Client: The site on the transcriptional repressor SdpR mixes oily, aromatic and charged side chains along its helices. How does a 72-residue minibinder cover the greasy parts while satisfying the charges?

Target: MDAVLQALADPSRRVVLGILRDHEATAGELADALPIARPGVSRHLRVLREAGLVDVRQEAQRRIYRLRPEALIGIDAWLDDYRDLWIQRLDALHTEIARGKKDGT

Starting binder: ESPEEIVKKAAEEIPELLEKIAEKYPRAKKLAEELKESQKFMYEIGSAIGSSKRQLSFYKEASKFLEKELEN

A model of the two together, with the target as the first chain:
């Protein structure tokens, strides 16, 4: 999970995943969607592949990248836990508001 | 209106609601600012991976809660 979260900390890698969620792509196609040079895209894809989020296959002379859907199950579960904690912090927010009303702050 | 559109609208509204709470209730300001930053992070990851059902219910619940806090 830590390698996955590190891979997702970069906004460009999140854009790459968003594209790959919709369809498979080559590094060139992904580069067209990002404001970074092609070697930077290849580095992002390597990080994503090493984190287990992306696969690559060879079709003739093309390398085709795809999202690994099984890896996303763990991230989605982690997000659900994080969302639940975020909601719990809304109770703390309510408490601070109520204390402020009582104290005039 | 699609679930994605509902989530996007709520994700845009929640930071504004939290900013209003931070301005109206100084005691809650720090926590409201922290909630704003963590919500943006959750939205970006959830959007990238195509999170859907819990994301929709989460944003509806969060929006309803924050709107209620501002009604008083």
């Amino acid at each position: 999970m830590d390698a996955v979260l590190q891979a997702l900390a970069d906004p460009s890698r999140r854009v790459v995943l968003g594209i790959l969620r919709d369809h498979e792509a080559t590094a060139g196609e992904l580069a067209d969607a990002l404001p970074i040079a092609r070697p930077g895209v290849s580095r992002h894809l390597r990080v994503l592949r090493e984190a287990g989020l992306v696969d690559v296959r060879q079709e003739a002379q093309r390398r085709i990248y795809r999202l690994r859907p099984e890896a996303l199950i763990g991230i989605d579960a982690w997000l659900d836990d994080y969302r639940d904690l975020w909601i719990q912090r809304l109770d703390a927010l309510h408490t601070e508001i109520a204390r402020g009303k009582k104290d005039g702050t | 209106e699609s679930p994605e559109e509902i989530v996007k609208k709520a994700a845009e509204e929640i930071p504004e609601l939290l900013e209003k709470i931070a301005e109206k209730y100084p005691r809650a300001k720090k926590l409201a600012e922290e909630l704003k930053e963590s919500q943006k992070f959750m939205y970006e990851i959830g959007s990238a991976i195509g999170s859907s059902k819990r994301q929709l219910s989460f944003y509806k619940e969060a929006s309803k809660f924050l709107e209620k806090e501002l009604e008083n």

Consultant: All structures and binding effects here are model predictions, so experiments might disagree. Each candidate is compared with the running best, initially the starting binder. Mutated positions are the binder's; their contact partners are the target's.

Client: Does affinity improve with R to E at position 27, S to P at 51 and E to D at 69? R27 pairs with E96 and D103, S51 hydrogen-bonds to D76 and R83, and E69 to H94.

Consultant: No, predicted affinity drops. D69 keeps its bond, but P51 loses contact and E27 forfeits both salt bridges, probably a poor trade beside acidic residues.

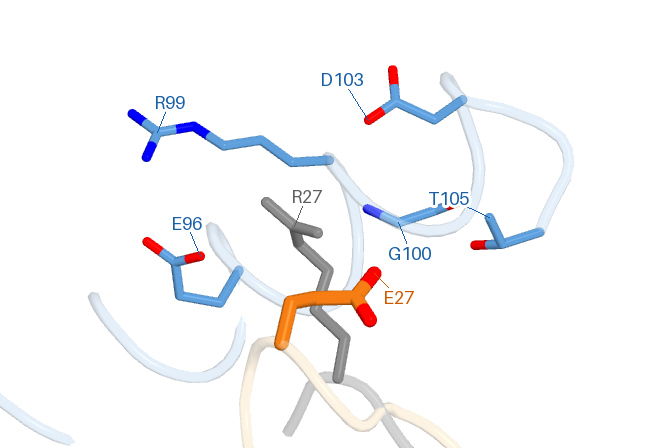
R to E at position 27 near E96, R99 and D103, with the old side chain gray, the new orange and target residues blue. In every panel, a dashed line is a polar contact in that particular model; the discussion ignores those that don't recur across predictions.

Client: Is Y to K at 25, G to L at 50 and F to Y at 58 enhancing, neutral or detrimental? Y25 touches I97 and K101, G50 grazes R21, and F58 meets R83, W86 and I87.

Consultant: Detrimental, as modelled. Y58 keeps its partners and L50 adds D76 and L79, but K25 loses K101, perhaps through charge repulsion.

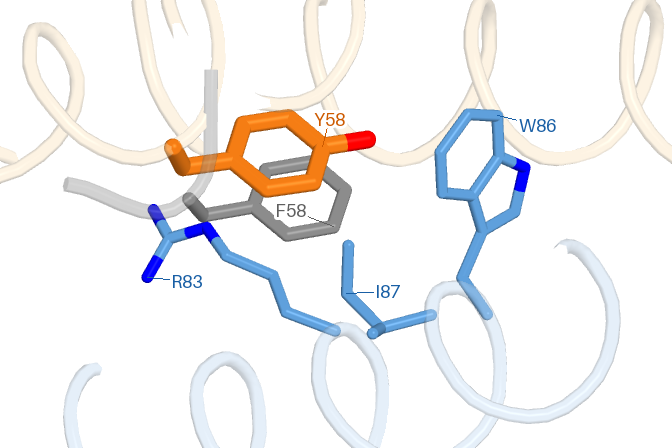
F to Y at position 58, beside R83, W86 and I87.

Client: Is binding increased, decreased or unchanged by Y to F at 25 and S to N at 38? Y25 covers I97 and K101; S38 touches Y82 and hydrogen-bonds to W86.

Consultant: Essentially unchanged in the prediction, so the starting binder stays. F25 keeps both contacts, suggesting the hydroxyl is dispensable, while N38 bonds to Y82 and R89 instead.

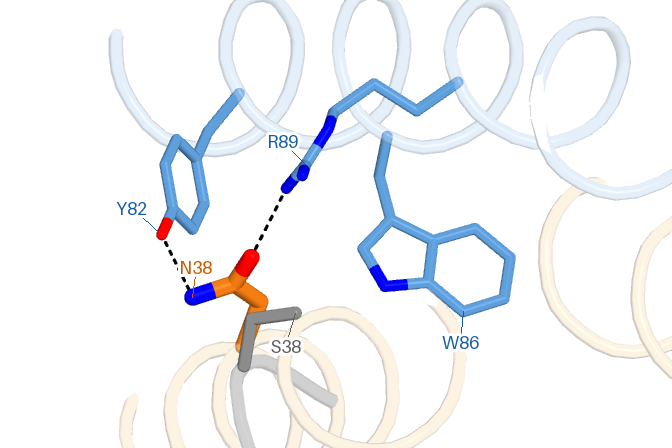
S to N at position 38, with Y82, W86 and R89.

Client: Do Q to Y at 39 and S to N at 51 help? Q39 lies against W86; S51 bonds to D76 and R83.

Consultant: Yes, predicted affinity improves, making this the running best. N51 has no lasting contact, but Y39 offers W86 an aromatic ring, a plausible though unisolated source of the gain.

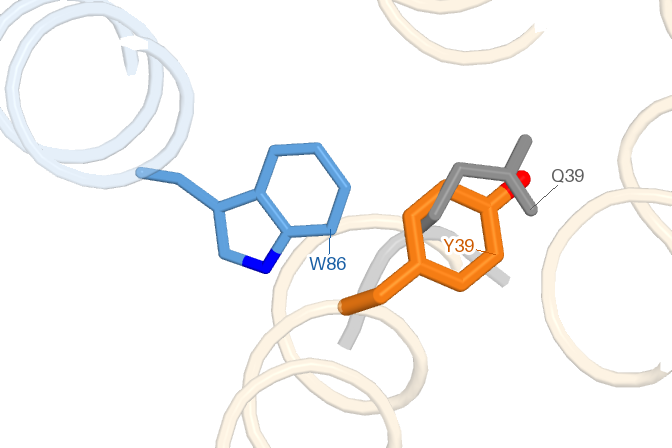
Q to Y at position 39, beside W86.

Client: How would you classify A to L at 48 and F to H at 65? A48 touches R14 and bonds through backbone to R21; F65 rests on L90.

Consultant: Enhancing, by prediction, and both carry forward. H65 retains L90, while L48 keeps the backbone bond and reaches L17, probably burying more oily surface.

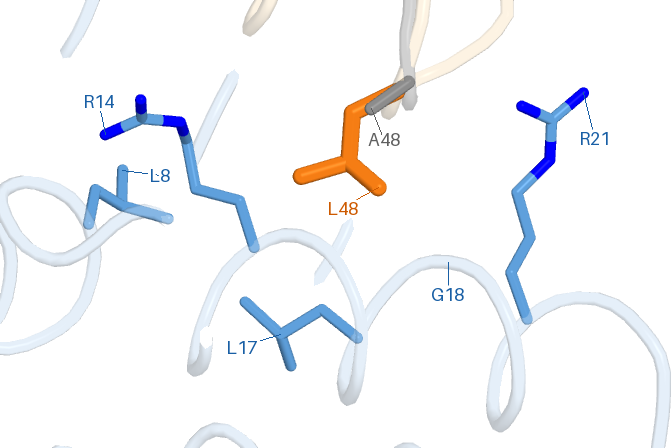
A to L at position 48 near R14, L17 and R21, with the old binder overlaid on the new pose.

Client: What happens with P to I at 3, S to N at 52 and R to K at 54? P3 has no stable partner, S52 bonds to D76, and R54 pairs with D80.

Consultant: Computed binding decreases. I3 remains unengaged and K54 pairs with both aspartates, but N52 loses its bond and the binder's Q55 leaves R83. Those losses may outweigh the extra bridge.

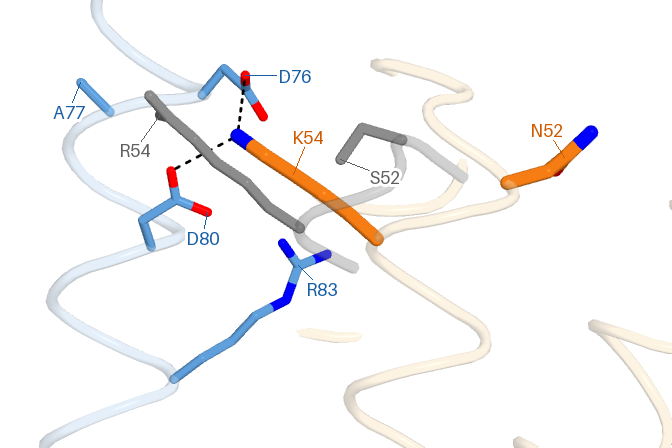
R to K at position 54 and S to N at 52, near D76, D80 and R83.

Client: Does affinity rise with R to Q at 27 and L to K at 31? R27 bridges E96 and D103; L31 covers A92 and L93.

Consultant: No, it is predicted to fall. Q27 bonds to the I97 backbone but cannot form salt bridges, and K31 keeps its neighbors while bringing charge to an oily patch. Either could hurt.

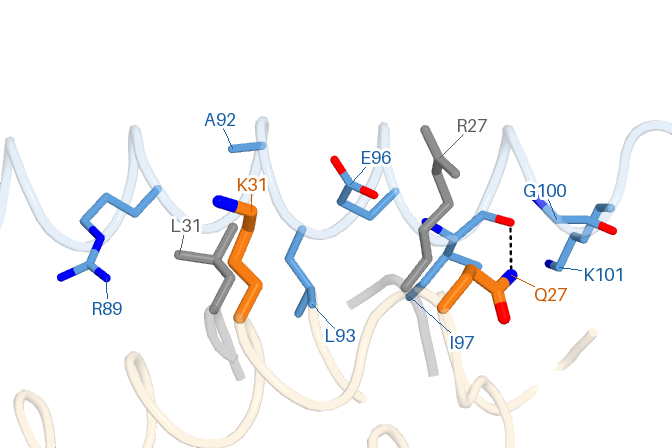
R to Q at position 27 and L to K at 31, near A92, L93, E96 and I97.

Client: What is the effect of E to V at 34 and E to I at 44? These glutamates pair with R89 and R14, respectively.

Consultant: Detrimental in the model. V34 hardly reaches R89, and I44 merely leans on R14, apparently too little to replace two salt bridges.

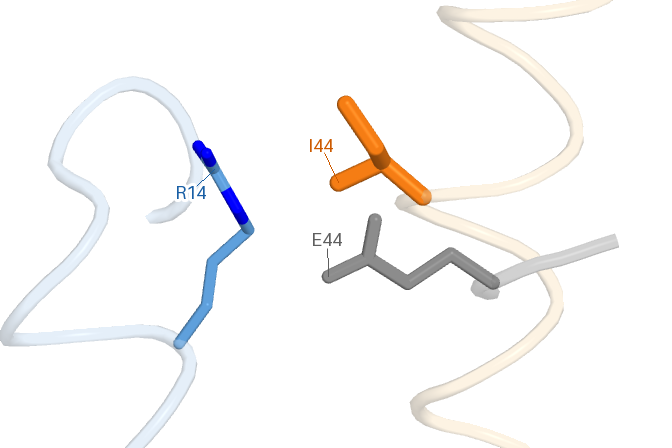
E to I at position 44, beside R14.

Client: How does binding respond to Y to I at 25 and I to A at 49? Y25 touches I97 and K101; I49 meets L72, I75 and D76.

Consultant: It is expected to decrease. I25 loses K101 and A49 loses I75, so the smaller side chains probably cover too little.

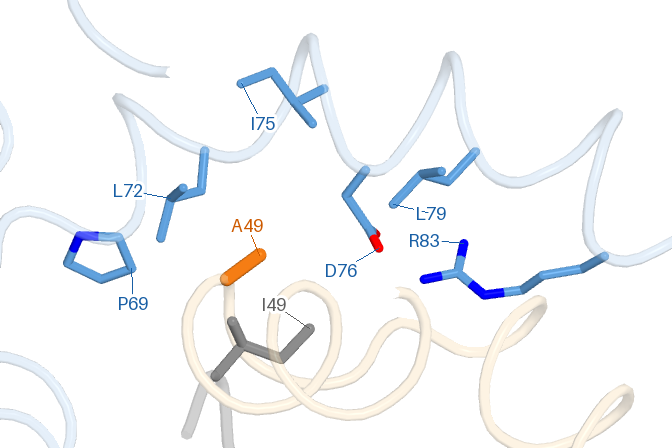
I to A at position 49, with L72, I75 and D76.

Client: Do L to Y at 18 and F to Y at 41 improve affinity? L18 touches W86; F41 nestles among L5, L8 and W78.

Consultant: No, predicted affinity drops sharply. Y18 keeps W86, but Y41 loses all three partners and only brushes R14. That greasy cluster may not accommodate a hydroxyl.

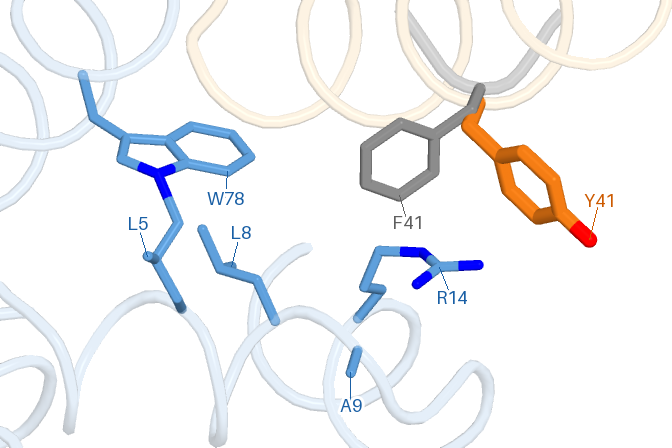
F to Y at position 41, near L5, L8, R14 and W78.

Client: Classify L to I at 35, S to N at 38 and S to K at 47. L35 touches W86, R89 and L93, S38 bonds to W86, and S47 bonds through backbone to R21.

Consultant: Enhancing, as computed, giving a new running best. I35 adds L90, N38 bonds to R89, and K47 keeps the backbone bond, though the binder's E44 loses its bridge to R14. Fuller packing may help, but no mutation earns sole credit.

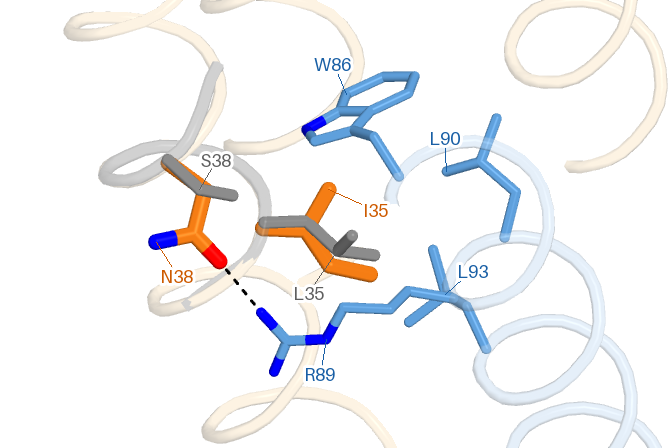
L to I at position 35 and S to N at 38, with W86, R89, L90 and L93.

Client: Which way does binding go with I to R at 35 and F to W at 58? I35 contacts W86, R89, L90 and L93; F58 contacts R83, W86 and I87.

Consultant: Down, in the prediction. W58 adds a bond to the R83 backbone, but R35 loses L93 and puts positive charge beside R89, whose bridge to the binder's E34 disappears. Repulsion seems likely.

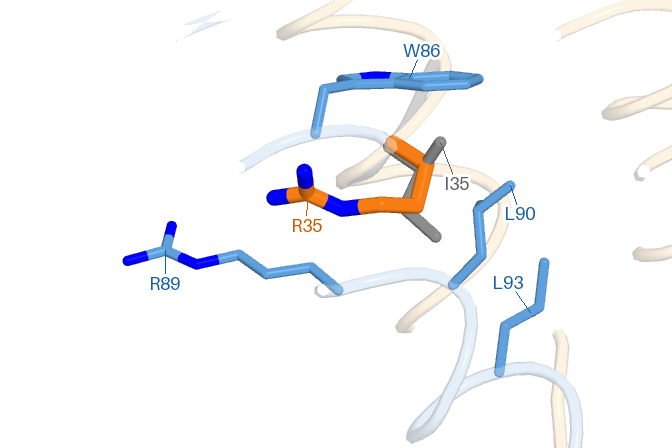
I to R at position 35, among W86, R89, L90 and L93.

Client: Does affinity improve with Y to H at 25 and I back to L at 35? Y25 touches I97 and K101; I35 spans W86, R89, L90 and L93.

Consultant: No, modelled affinity is steady, and the running best stays. H25 loses K101 and L35 loses L90, suggesting that neither contact is essential, and that the K101 loss alone doesn't explain earlier declines.

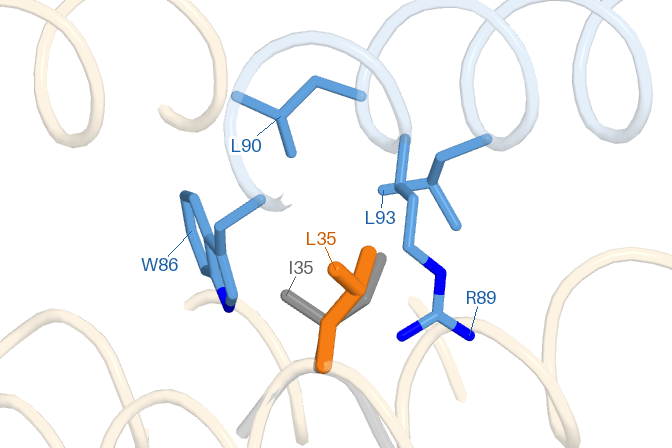
I to L at position 35, with W86, R89, L90 and L93.

Client: How do you rate A to R at 32, E to K at 34 and Y to E at 39? A32 skims L93, E34 pairs with R89, and Y39 lies against W86.

Consultant: Strongly detrimental, by prediction. R32 finds no partner, K34 forfeits the bridge, and E39 sets an acid against W86 in place of a ring. Both charge pairing and packing probably suffer.

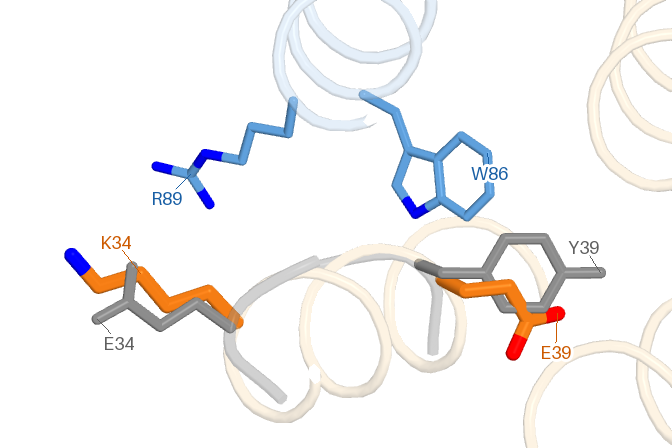
E to K at position 34 and Y to E at 39, with W86 and R89.

Client: What do R to Y at 27 and R to V at 54 do to binding? R27 pairs with E96 and D103, R54 with D80.

Consultant: Predicted binding decreases greatly. Y27 contacts I97, G100 and T105, while V54 scarcely meets R83. All three bridges vanish, which packing seemingly cannot offset.

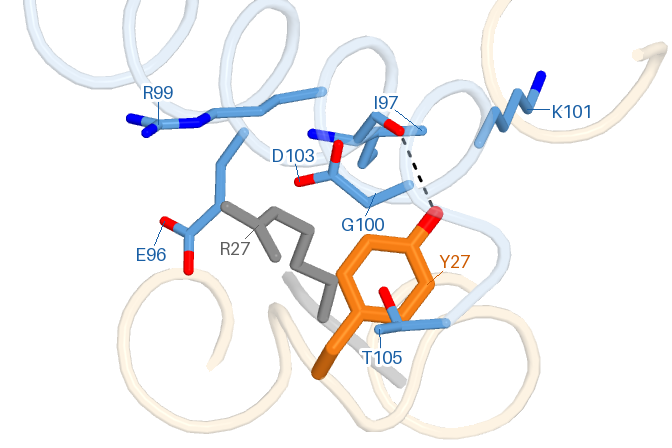
R to Y at position 27, near E96, I97, G100, D103 and T105.

Client: Is affinity better with L to F at 31, E to Y at 44 and H to K at 65? L31 covers A92 and L93, E44 grazes R14, and H65 touches L90.

Consultant: No, computed affinity falls steeply. F31 keeps its partners, Y44 bonds to the R14 backbone, and K65 gains a bridge to D91. These contacts don't explain the decline.

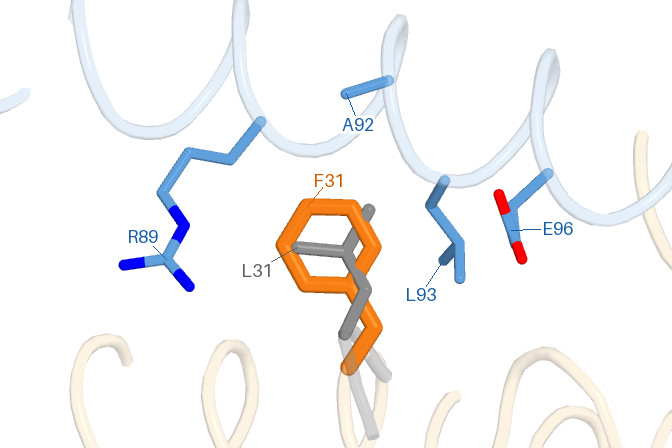
L to F at position 31, near A92 and L93.

Client: What is the effect of I to K at 21, A to M at 32 and G to Q at 50? I21 rests on L93, A32 skims it, and G50 brushes R21.

Consultant: Highly detrimental, as modelled. M32 meets L93 and Q50 meets R21, but K21 abandons L93 and sits near K101, probably exchanging oily packing for repulsion. The binder's R27 also loses D103.

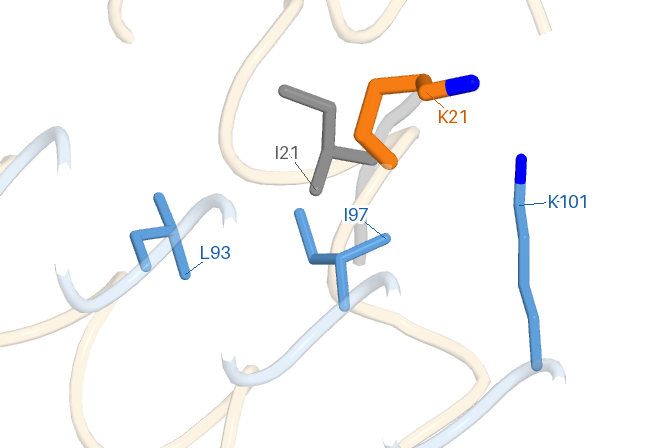
I to K at position 21, with L93, I97 and K101.

Client: Which design is best overall?

Consultant: The one carrying I35, N38, Y39, K47, L48, N51 and H65. It is predicted to bind far better than the start, with a confidently modelled interface.

Final binder: ESPEEIVKKAAEEIPELLEKIAEKYPRAKKLAEEIKENYKFMYEIGKLIGNSKRQLSFYKEASKHLEKELEN

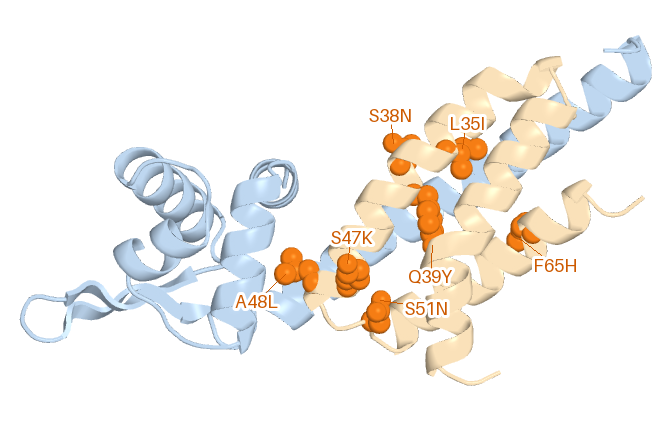
The final complex, target pale blue and binder pale orange, with side chains changed from the start as orange spheres.

Client: What does this target want from a binder?

Consultant: The predictions favor a nonpolar core: I or L at 35 and Y39, M42 and F58 around the target's W86, I21 and L31 against its L93, and F41, I45, L48 and I49 on the neighboring greasy surface. A ring suits position 25. Around that core they favor complementary charges: R27 facing the target's E96 and D103, E34 facing its R89, and R54 facing its D80.

They disfavor removing those bridges, adding charge at 21, 31 or 35, a hydroxyl at 41 and a smaller side chain at 49. Since mutations come in groups, each single-position preference remains an inference.